# Fitting a nanobody to a MOSC domain protein

How does a binder cover a surface where nonpolar side chains lie among charges and exposed backbone? The site on this MOSC domain-containing protein from Dermacoccaceae mixes strand valines and helical methionines with aspartates, an arginine and a histidine. Burying the nonpolar groups can pay, but polar groups stripped of water need new partners.

Target sequence: MTMRVVHLAIYPEKGAPGVDLSTVAVEQEGLAGDRRKKAAIHLVTMPDMDQDDPPRANIVVDTAGTDLESLVGQQLQLGTVTLGVTQRPSNCPGIYADVIRPGQVSVGDDIDVTAPDQTD

Starting nanobody: QVQLVESGGGSVQAGGSLRLSCAASGSTRFLKGMGWFRQAPGKEREGVAALRKSDGSTYYANSVKGRFTVSLDNAKNTVYLQMNSLKPEDTALYYCAAWVNELNLSENLKDPSYWGQGTQVTVSA

In silico complex, binder last:
Amino acid sequence: MTMRVVHLAIYPEKGAPGVDLSTVAVEQEGLAGDRRKKAAIHLVTMPDMDQDDPPRANIVVDTAGTDLESLVGQQLQLGTVTLGVTQRPSNCPGIYADVIRPGQVSVGDDIDVTAPDQTD
Amino acid sequence: QVQLVESGGGSVQAGGSLRLSCAASGSTRFLKGMGWFRQAPGKEREGVAALRKSDGSTYYANSVKGRFTVSLDNAKNTVYLQMNSLKPEDTALYYCAAWVNELNLSENLKDPSYWGQGTQVTVSA
């Protein structure tokens, strides 16, 4: 079973509603148009979004049974983008990631867990 | 994290009607559209009908226009296919499909995100 991007969002302004996107450029600092924060990208699962105060996450993932937090230290390939999973957030669900290889990601893209062995 | 379960398949005589149902369960809030594909033995799977949730627009394959109607009950997360004036050529395994991306209804349906297991429809002469 392959993991999949099911939702993309950016949060240009603190406290304001997010902006849902069908596709987005991923830059070294995070998603284009997103407010800059210490963690470049925040990923959560579909169930994480099923609560009264859902996280303001960038990428919602259908994990296909994978525990998202088990991916800390791994790399993810999605669209033309490579992300490095860095840590679990302290006070919210999901994982944080840095951008290893910028590119483009779209809703519906598969997510592959890749070996740390990069082409760089 | 989304499951699709079809029901309503069966055997009918030509000219008859059937209504297929497909219930979506799990994290369905991200679905942008639902629809139906079919595959007859020895043929490629083809898109039959779909409904885009954002505006209620529909797609129908030319072979079923005027005979089939797709509809959606949002409260039940259930898509239906009403099949009237059935022909032997409609005999196939019918699959429910759902998309997390916005459907392009000006082209043939492609690349659903989720599939059901299929329900058989058999139309005898």

All structures and binding effects here are computed, and none is measured. Numbering runs sequentially along each chain, without an antibody scheme.

At the start, the binder's CDR1 loop places Ser27, Arg29 and Phe30 against the target's helical methionines. In CDR3, Val100, Ser113 and Tyr114 meet the target's strands and a neighbouring loop. Each trial alters the best design so far, called the parent sequence.

## The methionine patch and nearby strands

Problem: What does valine in place of the binder's Phe30 do?

Solution: Predicted affinity is far lower. Phe30 spans the target's Val6, His7, Met46, Met49 and Val60, whereas the variant has no reliably modelled placement. Valine is also nonpolar, but probably too short to bridge strands and helix.

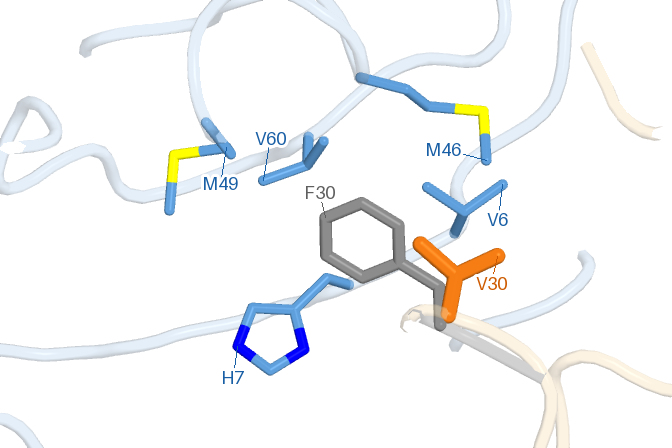
Valine (new, orange) in place of Phe30 (old, gray), with target Val6, His7, Met46, Met49 and Val60 in blue. These views use one predicted model apiece and draw its polar contacts as dashes; the discussion ignores those that don't recur across predictions.

Problem: And tryptophan in place of Phe30?

Solution: Again predicted affinity is much lower. No trustworthy pose emerges, so we can only infer that the double ring is too bulky for the space phenylalanine occupies.

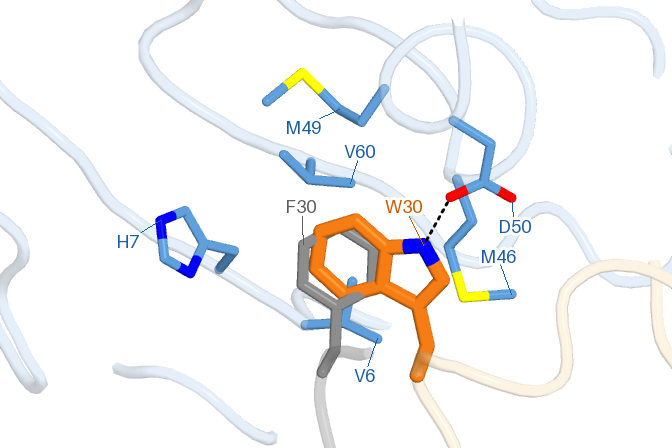
Tryptophan in place of Phe30, near target Val6, His7, Met46, Met49 and Val60.

Problem: How does methionine in place of Tyr114, in CDR3, fare?

Solution: It gives far lower predicted affinity. Tyr114 rests against the target's Asp62 and hydrogen-bonds to it. The variant's position is uncertain, but methionine has neither ring nor hydroxyl, which suggests that this pairing matters.

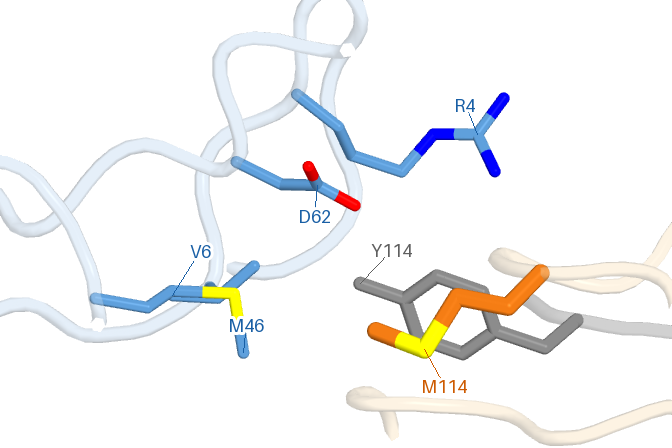
Methionine in place of Tyr114, with target Arg4, Val6, Met46 and Asp62.

Problem: What follows from methionine in place of Phe30 together with alanine in place of Ser113?

Solution: Predicted affinity is higher, and both substitutions enter the parent sequence. Met30 keeps the target's His7, Met46, Met49 and Val60 but loses Val6. Ala113 retains serine's backbone hydrogen bond to target Arg4.

Elsewhere, the binder's Ser27 and Arg29 settle against target Asp50, and Arg29 trades its hydrogen bond to Met49 for one from its own backbone to Asp50. Binder Val100 leaves target Val107. Methionine's flexibility may permit this adjustment, but neither substitution can be credited alone.

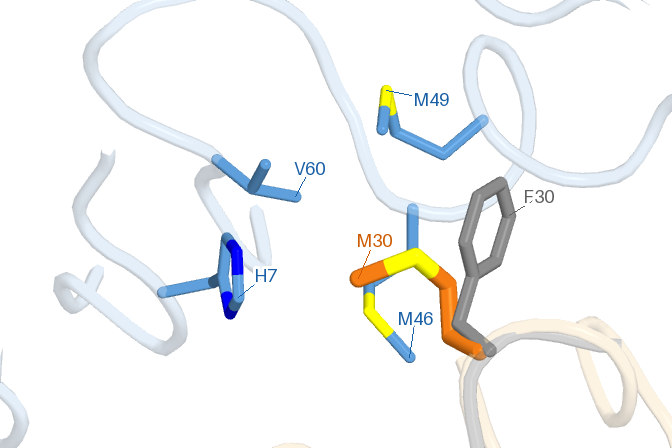
Methionine in place of Phe30, overlaid on the new pose with target His7, Met46, Met49 and Val60.

## CDR3 along the target's valines

Problem: In this parent sequence, the binder's Asn101 lies beside a target strand. What happens with aspartate in place of Asn101?

Solution: The result is much lower predicted affinity. Asn101 hydrogen-bonds to target His7 and the backbone of Val6, and the variant cannot be placed with confidence. Aspartate keeps the shape but exchanges a hydrogen-bond donor for a charge, plausibly a costly one to bury.

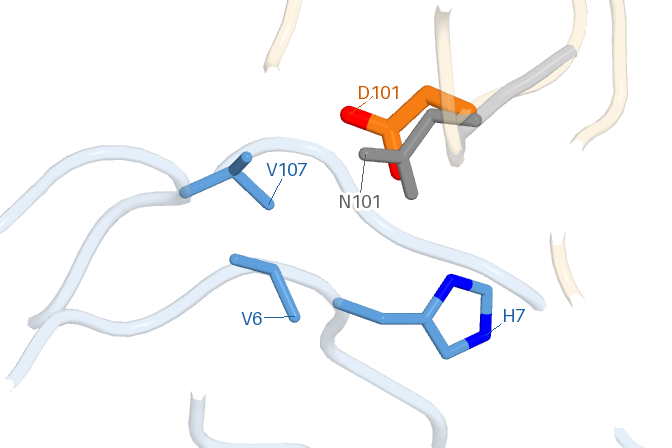
Aspartate in place of Asn101, overlaid on the earlier pose with target Val6, His7 and Val107.

Problem: What about the opposite charge, lysine in place of Asn101?

Solution: Predicted affinity is far lower here too. The model settles on no clear arrangement, and lysine's long chain is unlikely to reproduce the amide's hydrogen bonds. Charge of either sign seems unwelcome beside these valines.

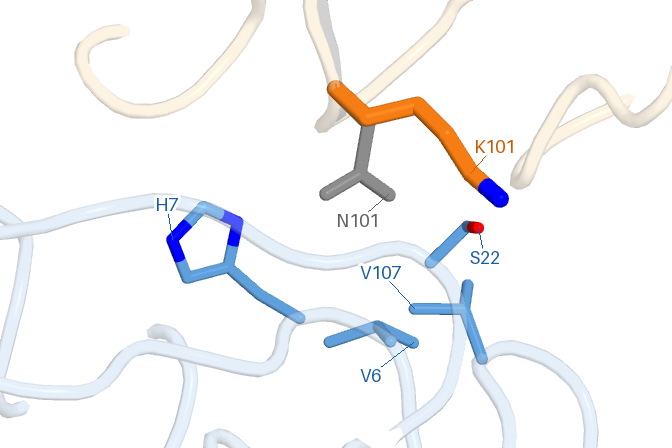
Lysine in place of Asn101, overlaid on the earlier pose with target Val6, His7, Ser22 and Val107.

Problem: What comes of phenylalanine in place of Ala113?

Solution: Predicted affinity is higher, so Phe113 is carried forward. The backbone hydrogen bond to target Arg4 persists, and the residue now lies against Arg4, Val5, Val6 and Gly108. The ring probably covers surface that a methyl group leaves open. Meanwhile, binder Met30 gains target Val6, although Ser27 loses its contact with target Asp50, Arg29 its backbone bond to Asp50, and Val100 a contact with target Met46.

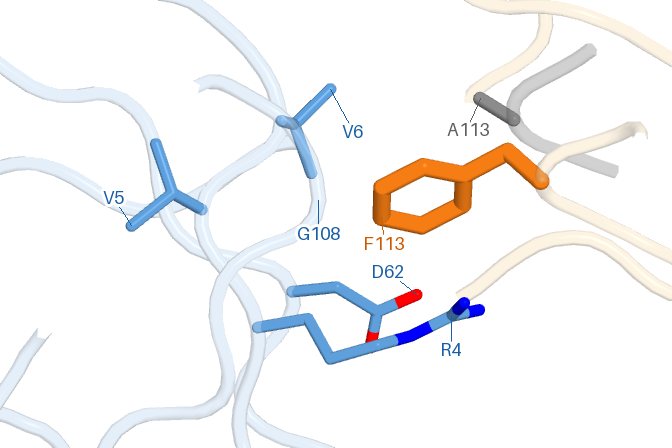
Phenylalanine in place of Ala113, with target Arg4, Val5, Val6, Asp62 and Gly108.

Problem: With Phe113 present, what does leucine in place of Asn101 do?

Solution: It yields higher predicted affinity and joins the parent sequence. By this stage Asn101 no longer makes its earlier hydrogen bonds and only grazes target Val107. Leucine nestles against both Val107 and Ser22. An uncharged, nonpolar side chain of similar size apparently suits this spot better than an idle amide.

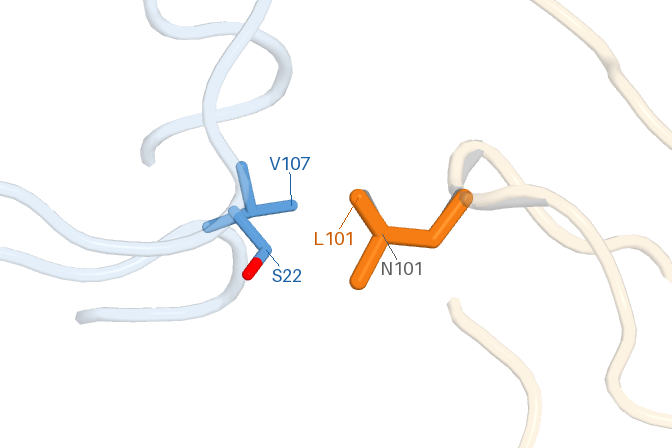
Leucine in place of Asn101, beside target Ser22 and Val107.

## Across CDR1 and CDR3

Problem: Back in CDR1, how does tyrosine in place of Arg29 fare?

Solution: Predicted affinity is lower, and Arg29 stays. Arginine at this point hydrogen-bonds to the backbone of target Gln51. Tyrosine bonds instead to the backbone of Met46 and leans on Met49 and Asp50, while the binder's Met30 loses Met49. The new contacts may come at the neighbour's expense.

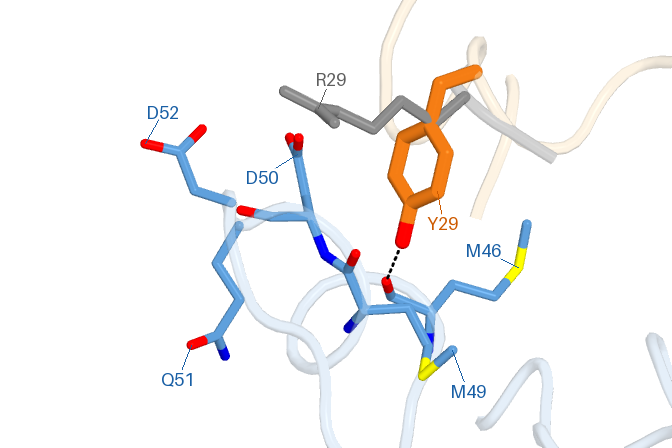
Tyrosine in place of Arg29, with target Met46, Met49, Asp50, Gln51 and Asp52.

Problem: Suppose we combine tryptophan in place of Ser27 with glutamate in place of Phe113. What then?

Solution: The pair has much lower predicted affinity. In the parent sequence, Ser27 touches target Met46 and Phe113 covers the strand from Arg4 to Val6, but the variant gives no dependable complex. Crowding at the helix, a charge replacing the ring, or both could be responsible.

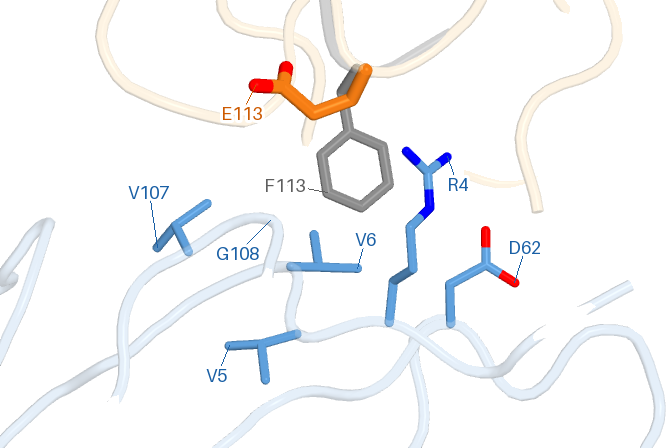
Glutamate in place of Phe113, overlaid on the earlier pose with target Arg4, Val5, Val6 and Gly108.

Problem: What is the effect of glutamate in place of Ser106, in CDR3?

Solution: Predicted affinity is essentially unchanged, and the parent sequence keeps serine. Neither residue makes lasting contact with the target, so the added charge presumably stays in water.

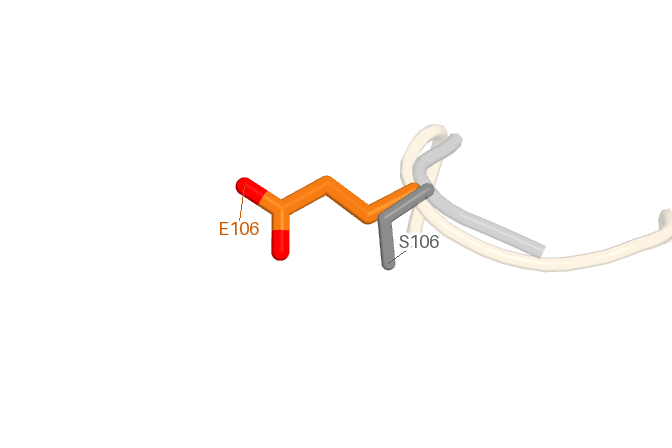
Glutamate in place of Ser106, with no target residue near enough to draw.

Problem: What if two CDR1 residues trade places, with arginine in place of Ser27 and serine in place of Arg29?

Solution: Predicted affinity comes out far lower. Before the exchange, Ser27 meets target Met46 and Arg29 reaches the Gln51 backbone, and afterwards the binding geometry is unresolved. Net charge is the same, so placement seems to matter, though the two substitutions cannot be judged separately.

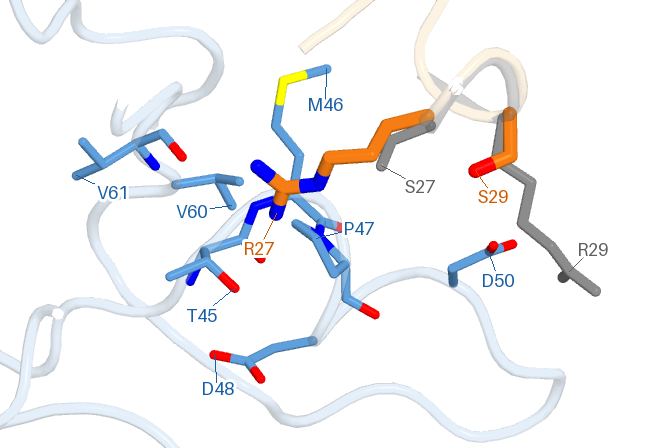
Arginine in place of Ser27 and serine in place of Arg29, overlaid on the earlier pose near target Met46, Pro47, Asp48 and Asp50.

Problem: What does aspartate in place of Phe113 do as a single substitution?

Solution: It leaves predicted affinity much lower. No convincing pose remains to compare with the ring's contacts at target Arg4, Val5, Val6 and Gly108. Although Arg4 might look like a salt-bridge partner, this position appears to favor nonpolar cover over a short carboxylate.

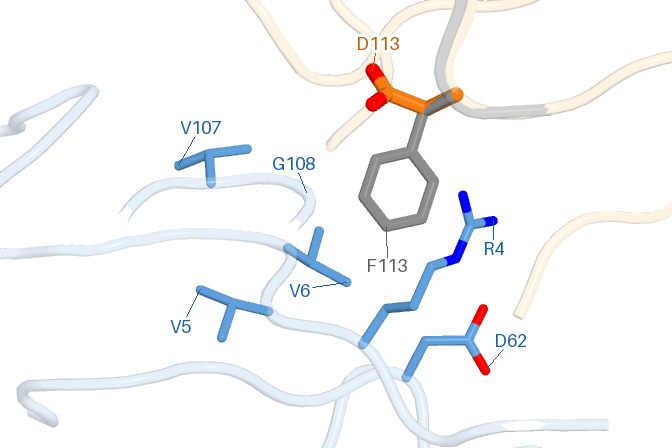
Aspartate in place of Phe113, overlaid on the earlier pose with target Arg4, Val5, Val6, Asp62 and Gly108.

Problem: How about arginine in place of Leu101?

Solution: Predicted affinity is lower. Arginine still touches target Val107 and adds a hydrogen bond to its backbone, but gives up leucine's contact with Ser22. That bond probably fails to repay the cost of partly burying a charge, consistent with aspartate and lysine here.

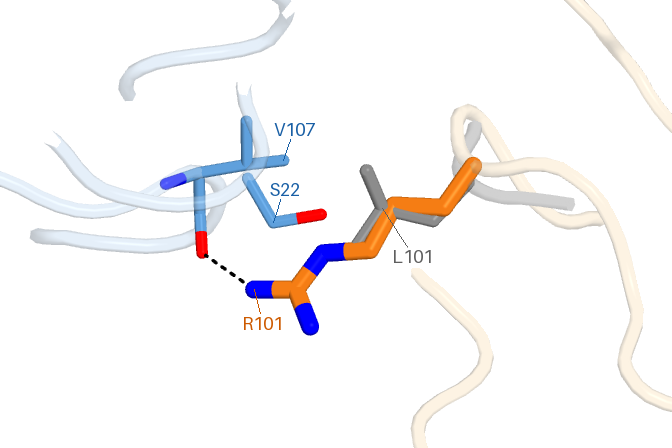
Arginine in place of Leu101, beside target Ser22 and Val107.

Problem: What happens with isoleucine in place of Met30?

Solution: Predicted affinity is far lower. Isoleucine keeps target Val6 and His7 but loses Met46, Met49 and Val60. Like valine, it branches next to the backbone and seems to lack the reach of methionine or phenylalanine.

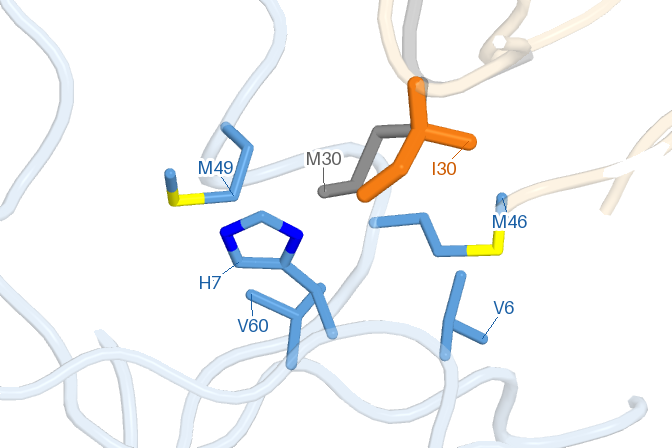
Isoleucine in place of Met30, with target Val6, His7, Met46, Met49 and Val60.

## The whole interface

The best design has methionine in place of Phe30, leucine in place of Asn101 and phenylalanine in place of Ser113. Its predicted affinity is far higher than the starting nanobody's, and its interface is modelled with confidence.

Final sequence: QVQLVESGGGSVQAGGSLRLSCAASGSTRMLKGMGWFRQAPGKEREGVAALRKSDGSTYYANSVKGRFTVSLDNAKNTVYLQMNSLKPEDTALYYCAAWVLELNLSENLKDPFYWGQGTQVTVSA

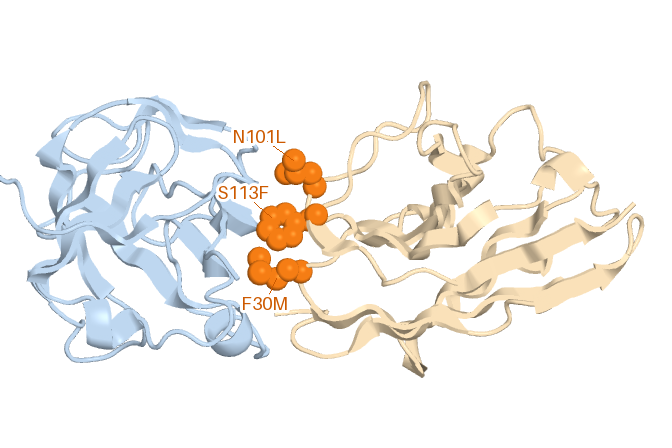
The final complex, with the target pale blue, the binder pale orange and the side chains that differ from the start as orange spheres.

What, then, does this target want? The predictions favor well-fitted nonpolar side chains at binder positions 30, 101 and 113. Methionine at 30 reaches from the target's strands to its helical methionines, leucine at 101 meets Ser22 and Val107, and phenylalanine at 113 covers Arg4 through Val6 and Gly108. Around these, they favor keeping Tyr114 for its hydrogen bond to target Asp62, Arg29 for its bond to the Gln51 backbone and, more tentatively, the small Ser27 beside Met46.

The predictions argue against valine, isoleucine or tryptophan at 30, either charge at 101, and an acid at 113. A new charge is tolerated at 106, away from the target, but brings no predicted gain.